Side-chain replacements in a nanobody against a resolvase HTH domain

The target is a resolvase HTH domain-containing protein from Roseobacteraceae.

Target sequence: MAHAKASADAPRKYRGKKPSFDRQTFNVVQSMLVKKAHTVSAIARETNLSRQAVLRIRDEPEAADAALKRWGM

Starting nanobody, numbered sequentially along the chain: QVQLAESGGGLVQAGGSLRLSCAASGRTKRLYAMGWFRQAPGKERDFVAGITFFNGNTYYADSVKGRFTITRDNYKNTLYLQMDSLKPEDTAVYYCKGLGYYSGDDSEAEVWGQGTLVTVSS

Co-folded model of the target and the binder:
């Protein structure tokens, strides 16, 4: 049963955990990975993300993309 | 283990067009992206265009935007690069690259084709 707003304010268990990054940052990480211009550490510095966040986007890109969509991001 | 095979390179006059193909075979479910790179003599291998499979997003080097189009046939596991308005500076060996899901080592995620030569004469 869904009673929450369709916004980013919906309860976490209904939409899962809110991503620590936005769509623009996700797209930048994906672009840098595809271009192979940068190491994980360099991507983290350029995007102001932790290395762990960059690795999660790299290793589980479908899950990261889906989480952004669930939060309207 | 994924194998990539490029084709479609050749000699073309400036202003002309070519279409490159890259057939992927083997464990293609391990790939999440593919792309094209090129290497002119004496230079490093440079990014040309790429596509991520999970969302279909495309990426282009600034030097080719508006002239090159990357597409993918999911059923054939084949990547294409349509190259229009070719210039002599596009002359290079073009390589197809597959980018797989990482399992711990960045270098283990990549696979490359053998390359196909594109020569653009003025």
């Amino acid at each position: 049963m869904a009673h929450a707003k369709a916004s980013a304010d919906a309860p976490r268990k209904y939409r899962g955990k809110k991503p620590s990054f936005d769509r623009q940052t996700f797209n930048v990480v994906q672009s840098m990975l595809v271009k192979k211009a940068h190491t994980v550490s360099a991507i983290a510095r350029e995007t102001n993300l932790s290395r762990q966040a960059v690795l999660r986007i790299r290793d589980e890109p479908e899950a990261a993309d889906a989480a952004l969509k669930r939060w309207g991001m | 283990q994924v194998q990539l095979a490029e084709s479609g390179g050749g000699l073309v006059q400036a202003g002309g067009s070519l279409r490159l193909s890259c057939a992927a075979s083997g464990r293609t479910k391990r790939l999440y992206a593919m792309g094209w790179f090129r290497q002119a003599p004496g230079k490093e291998r440079d990014f040309v265009a790429g596509i991520t499979f999970f969302n279909g997003n495309t990426y282009y080097a600034d030097s080719v935007k508006g002239r090159f189009t990357i597409t993918r046939d999911n059923y054939k596991n084949t990547l294409y690069l349509q190259m229009d308005s070719l210039k002599p500076e596009d002359t290079a060996v073009y390589y197809c690259k597959g980018l797989g899901y990482y399992s711990g080592d960045d270098s283990e995620a990549e696979v490359w084709g053998q390359g196909t030569l594109v020569t653009v004469s003025s």

All structures and effects on binding described here come from computation, not measurement.

The first variant makes the nanobody replacements Y59F and K97Q. Y59, in CDR2, lies against the target's S31 and V34, while K97, in CDR3, grazes its V34 and K36. Predicted affinity falls, and the starting design remains the current lead. F59 keeps the ring contacts and adds the target's Q30, and Q97 stays peripheral, so the contacts do not explain the drop.

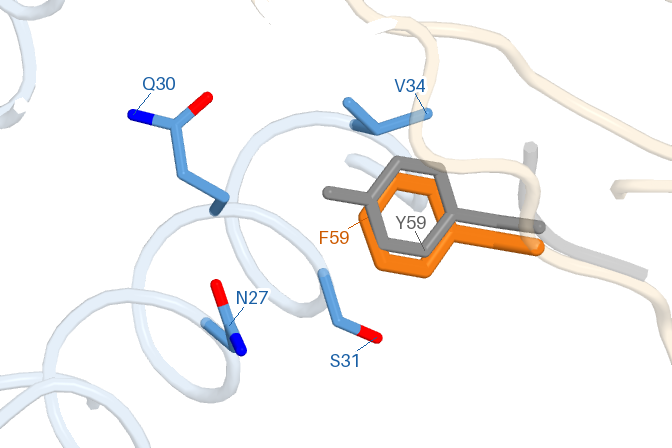
Y59F near the target's Q30, S31 and V34, with the old side chain gray, the new one orange and target residues blue. Throughout, dashed lines are the polar contacts of just the one model drawn; the text goes by what most predictions agree on, which may be fewer bonds.

Next come Y32F in CDR1 and Y101R in CDR3. Y32 skims the target's Q30, L33, R58 and P61, and Y101 just reaches its D59. The calculation shows no real preference, and neither replacement is kept. F32 settles against the target's L33 and R58, and R101 hydrogen-bonds to the D59 backbone, without any net benefit.

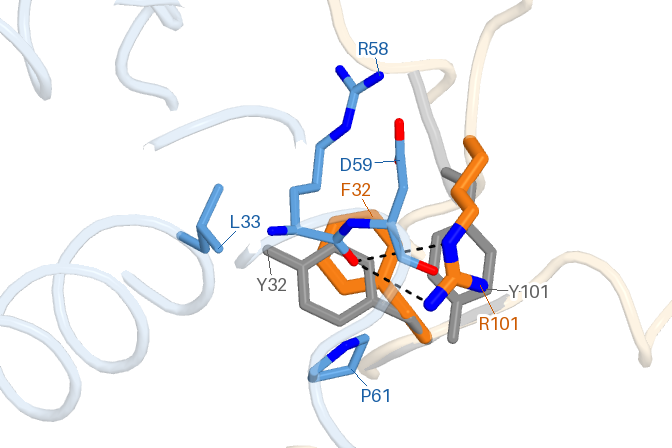
Y101R and Y32F with the target's L33, R58, D59 and P61, the old binder laid onto the new pose.

Y101R is then paired with S103A, at a CDR3 serine with no steady target contact. Predicted affinity rises sharply, making this the current lead. R101 now forms a salt bridge with the target's E62, A103 brushes its R58, and the neighboring Y102 hydrogen-bonds with its D59. A positive charge plausibly suits this acidic patch, but Y101R brought no gain alongside Y32F, so the credit belongs to the pair.

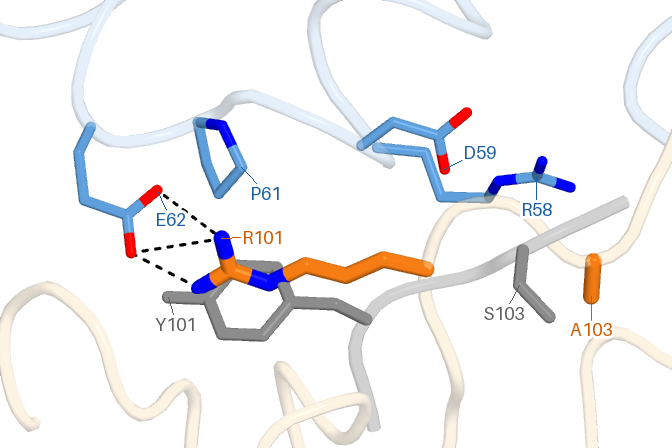
Y101R and S103A beside the target's R58, D59, P61 and E62.

G100L and E110D alter CDR3 residues that lightly touch the target's R58 and A37, respectively. The variant is superior by the score, and both are carried forward. The new side chains remain marginal, but nanobody Y32 gains contact with the target's P61, L99 with L33, and Y102 a hydrogen bond to E60. The benefit may be indirect, perhaps from a loop stiffened by losing a glycine.

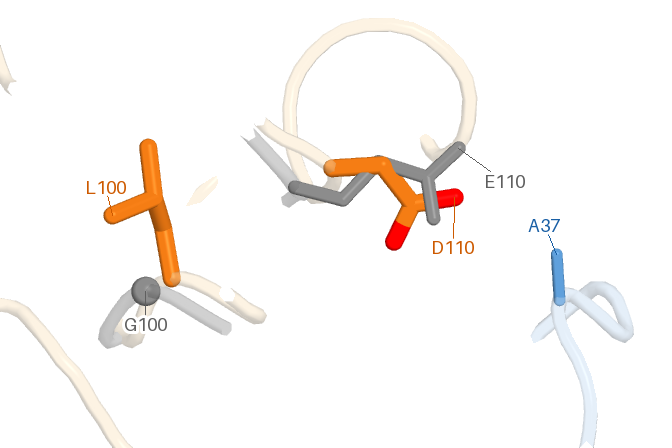
G100L and E110D, with the target's A37.

The following variant combines F54L and D106G. F54, in CDR2, spreads across the target's F26, Q30, P61, E62 and D65, while D106 rests against its T39 and V40 and hydrogen-bonds to the V40 backbone. The pair is predicted to impair binding severely and is dropped. L54 no longer reaches the target's Q30 or P61, G106 loses the hydrogen bond, and R101 lets go of the target's D59. Either truncation could be responsible.

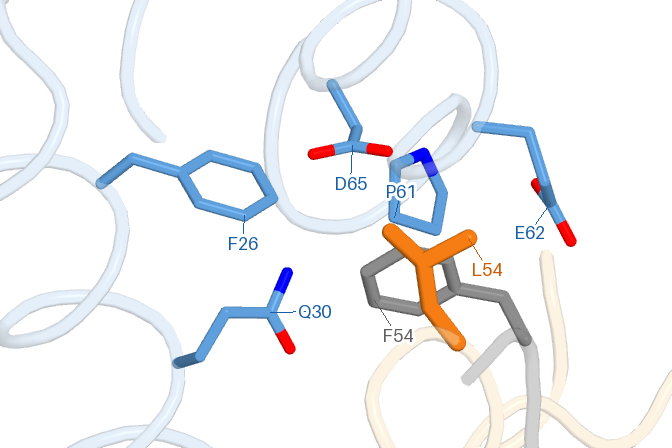
F54L with the target's F26, Q30, P61, E62 and D65.

T52V replaces a CDR2 threonine that sits against the target's Q30. The calculation favors it, and it joins the current lead. V52 keeps that contact, and nearby N55 gains a hydrogen bond to the same glutamine, though a few contacts elsewhere lapse. Valine is threonine's shape with a methyl for the hydroxyl, which suggests that this spot prefers a nonpolar group.

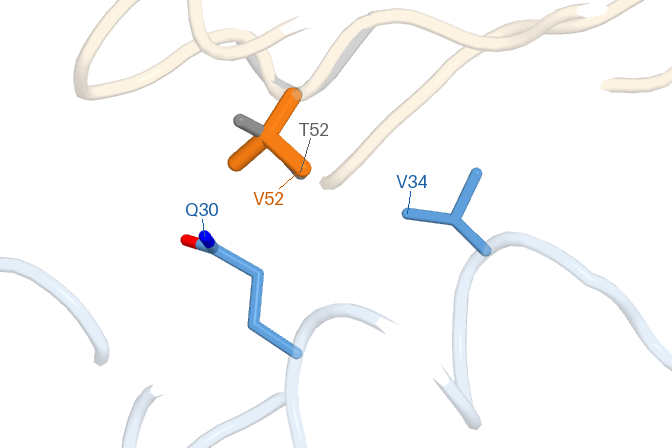
T52V near the target's Q30 and V34.

A33G removes a CDR1 methyl group that grazes the target's V34. Predicted affinity falls, so alanine stays. G33 has no steady contact, and its neighbor Y32 loses the target's L33 and P61. The more flexible glycine probably holds that ring in place less well.

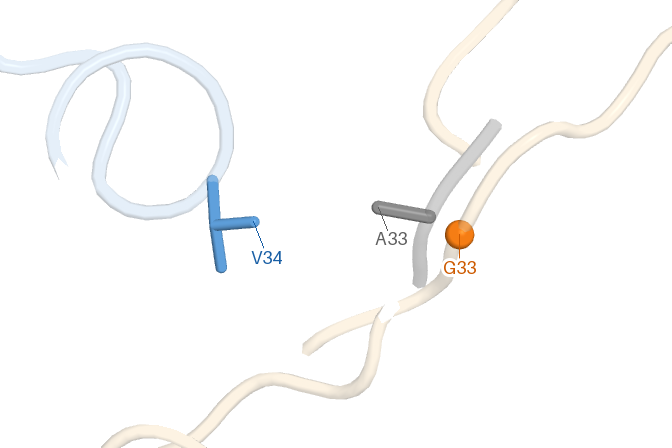
A33G beside the target's V34.

Y102W and D106R come together. Y102 lies over the target's D59 and E60 and hydrogen-bonds with both, while D106 meets its T39 and the V40 backbone. By the score the variant is about level with the current lead, which stands. W102 keeps the bonds to the target's D59 but gives up E60, and R106 has no steady contact. D106 thus looks dispensable, casting more suspicion on F54L in the earlier loss.

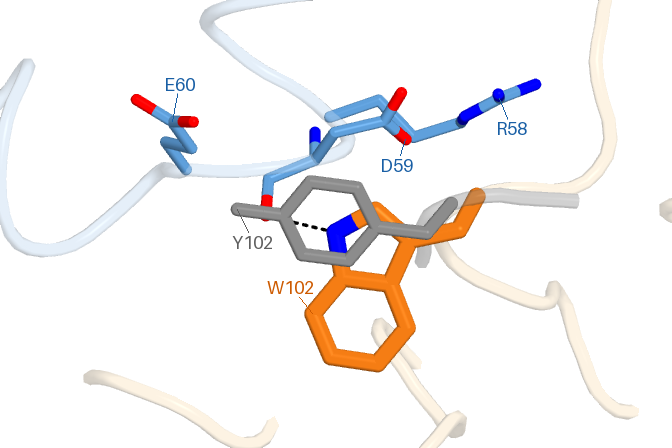
Y102W with the target's R58, D59 and E60.

K29D changes a CDR1 residue with no steady contact, and A109S a CDR3 residue at the fringe of the target's R58. Predicted affinity hardly moves, and neither is adopted. D29 is still off the interface and S109 still marginal, which probably explains why even a charge reversal matters so little.

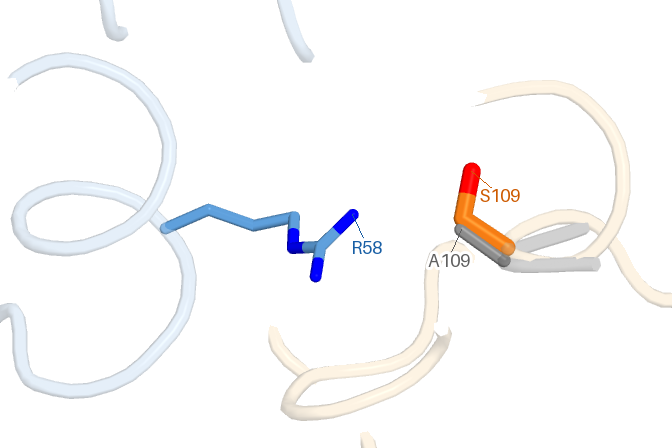
A109S near the target's R58.

R30S and T58R involve nanobody residues in CDR1 and CDR2, neither in steady contact with the target. No appreciable change in binding is predicted, so the current lead holds. The new side chains find no partners either, consistent with both positions lying outside the binding surface.

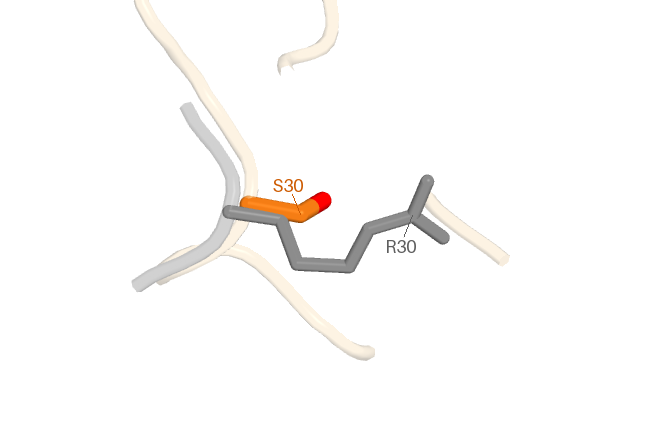
R30S, with no target residue close enough to be drawn.

Y59T is tried with A103I. Y59 by now hydrogen-bonds to the target's Q30 and covers Q30, S31, V34 and K35, whereas A103 only brushes its R58. The calculation strongly disfavors the pair, which is discarded. T59 retains just the target's K35, while the I103 backbone bonds to its R58. Losing the broad ring against the helix is the likelier cause, though it is not isolated.

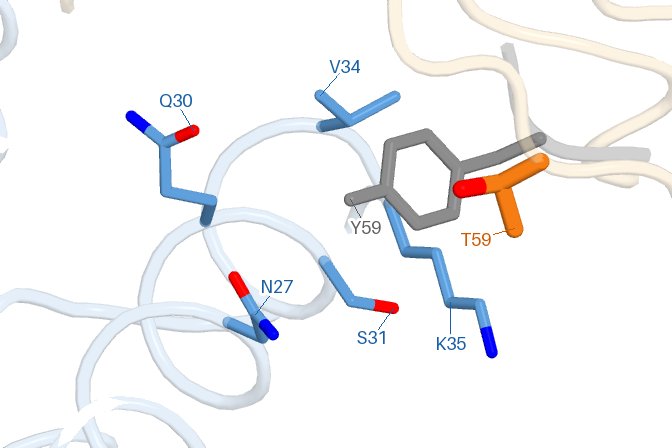
Y59T with the target's N27, Q30, S31, V34 and K35.

A103V alone enlarges that same alanine at the edge of the target's R58. Predicted affinity is essentially unchanged, and A103 stays. The V103 backbone bonds to the target's R58, but L100 loses its own bond there and R101 its salt bridge, an apparently even trade. Tolerance of a branched residue here points further toward Y59T in the preceding variant.

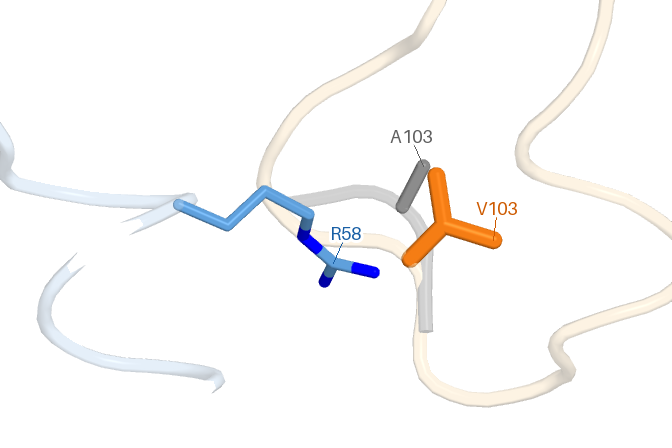
A103V beside the target's R58.

Y32K and Y102L replace the tyrosine lying against the target's L33, R58 and P61 and the one bonded to its D59 and E60. The variant is far inferior by the score and is set aside. K32 merely skims the target's E62, L102 merely skims its R58, and CDR2 contacts with its Q30 loosen. Removing both rings seems to unseat the loops, although their shares cannot be separated.

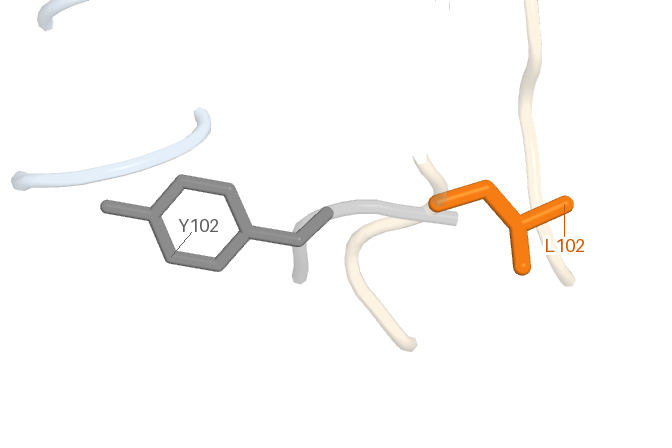
Y102L, with the old binder laid onto the new pose and no target residue close enough to be drawn.

Y102R and A103Y again alter the tyrosine on the target's D59 and E60, along with the alanine near its R58. Predicted affinity falls steeply, leaving the current lead in place. R102 loses the target's E60 and ends up against the like-charged R58, while Y103 moves onto D59. Repulsion may contribute, and new salt bridges from nanobody D106 to the target's R51 and R58 do not compensate.

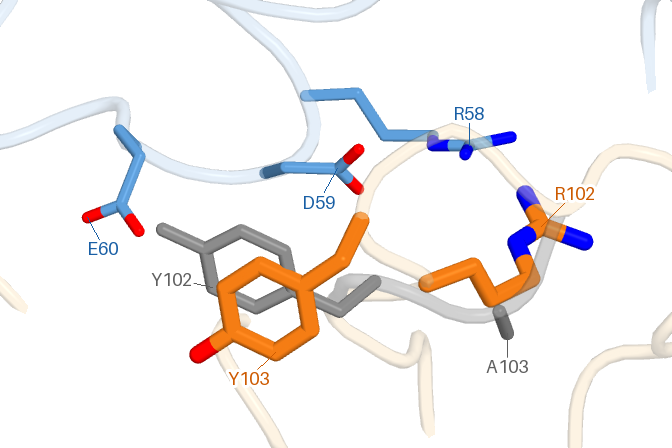
Y102R and A103Y with the target's R58, D59 and E60.

Y32W enlarges the ring that meets the target's L33, R58 and P61. It is predicted to impair binding and is not kept. W32 reaches the target's Q30 and V34 but leaves R58, and nanobody N55 and Y59 lose their hydrogen bonds to Q30. The indole probably crowds a site that a smaller ring already fills.

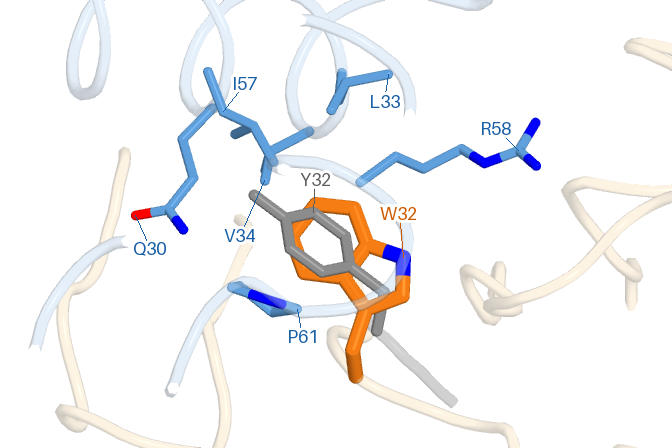
Y32W among the target's Q30, L33, V34, I57, R58 and P61.

Y102F takes the hydroxyl off the tyrosine bonded to the target's D59 and E60, and is paired with A103V beside its R58. The calculation rates this about equal to the current lead, which is retained. F102 loses the target's E60 but keeps its contact and main-chain bond with D59, and V103 bonds to R58 as before. As with tryptophan, an aromatic ring appears sufficient.

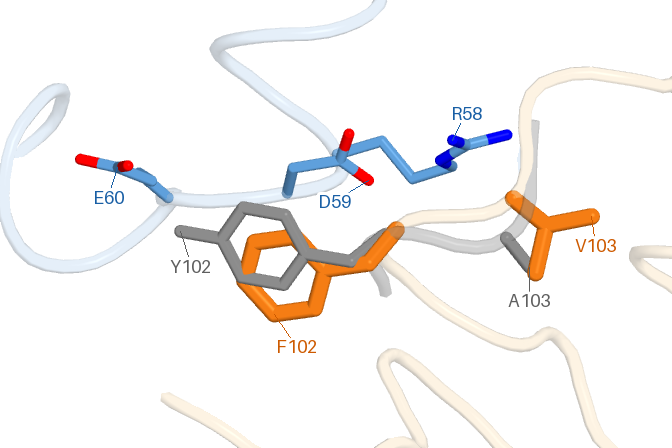
Y102F and A103V with the target's R58, D59 and E60.

L99M changes a CDR3 leucine nestled against the target's L33 and R58, while Y102L again removes the ring over its D59 and E60. The variant is inferior by the score and is not carried forward. M99 shifts to the target's V34, and L102 holds D59 without E60. Phenylalanine made similar contacts at no evident cost, so either the flat ring matters or the methionine is responsible.

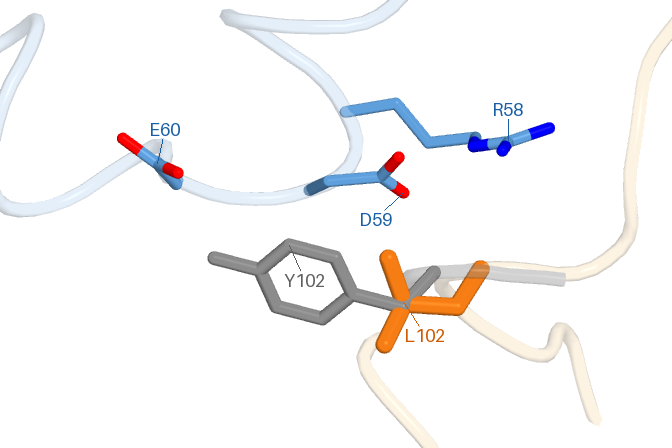
Y102L near the target's R58, D59 and E60.

Y59F is now made alone, on the tyrosine that spans the target's Q30, S31, V34 and K35 and hydrogen-bonds to Q30. Predicted affinity stays about the same, and Y59 is retained. F59 still covers the target's Q30, S31 and V34, and nanobody N57 takes over bonding to Q30. The hydroxyl looks optional, hinting that K97Q caused the first variant's drop, although the background has since changed.

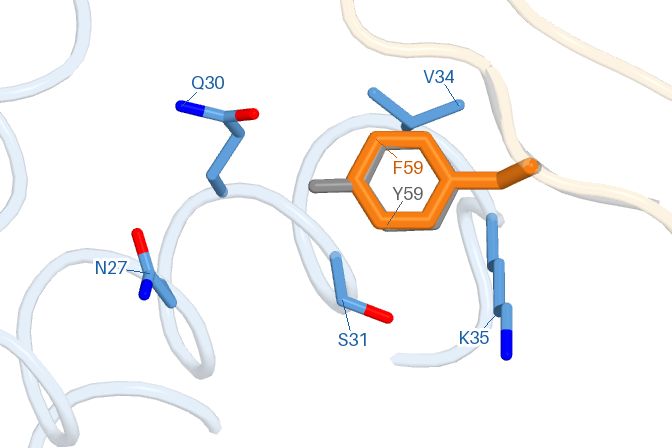
Y59F with the target's N27, Q30, S31, V34 and K35.

The best design overall carries T52V, G100L, Y101R, S103A and E110D. Its modelled interface is confident, and it is predicted to bind far better than the starting nanobody.

Final sequence: QVQLAESGGGLVQAGGSLRLSCAASGRTKRLYAMGWFRQAPGKERDFVAGIVFFNGNTYYADSVKGRFTITRDNYKNTLYLQMDSLKPEDTAVYYCKGLLRYAGDDSEADVWGQGTLVTVSS

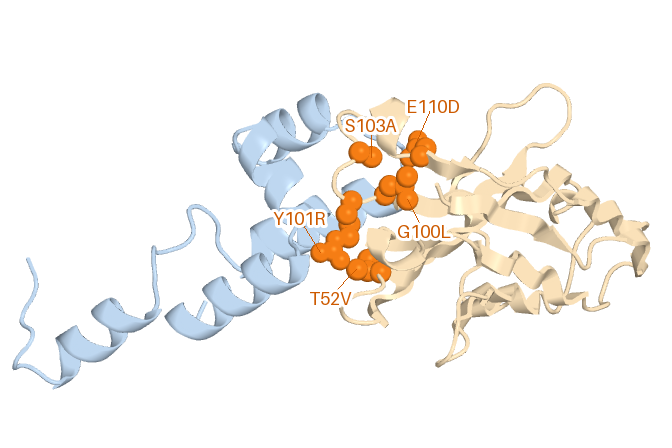
The final complex, with the target pale blue, the binder pale orange and side chains that differ from the start as orange spheres.

On the target's helical face from F26 to K35, the predictions favor broad, mostly nonpolar coverage. That means an aromatic ring at nanobody position 59, valine at 52, alanine rather than glycine at 33, and probably phenylalanine at 54, with framework F47 against the target's V34 and K35. Nanobody Y32 and L99 bridge the target's L33 and R58, and position 32 suits a tyrosine-sized ring better than tryptophan.

Along the target's R58 to E62, the predictions favor a CDR3 that makes backbone hydrogen bonds, with arginine at 101 facing the acidic residues, an aromatic at 102 and alanine or valine at 103. L100 and D110 are favored as a pair. The changes to avoid are shrinking the interface rings to leucine, threonine or lysine and placing a positive charge at 102 beside the target's R58, though each was seen only with a second replacement. The hydroxyls of Y59 and Y102 appear expendable, and the replacements tried at nanobody positions 29, 30, 58 and 109 offer no predicted gain.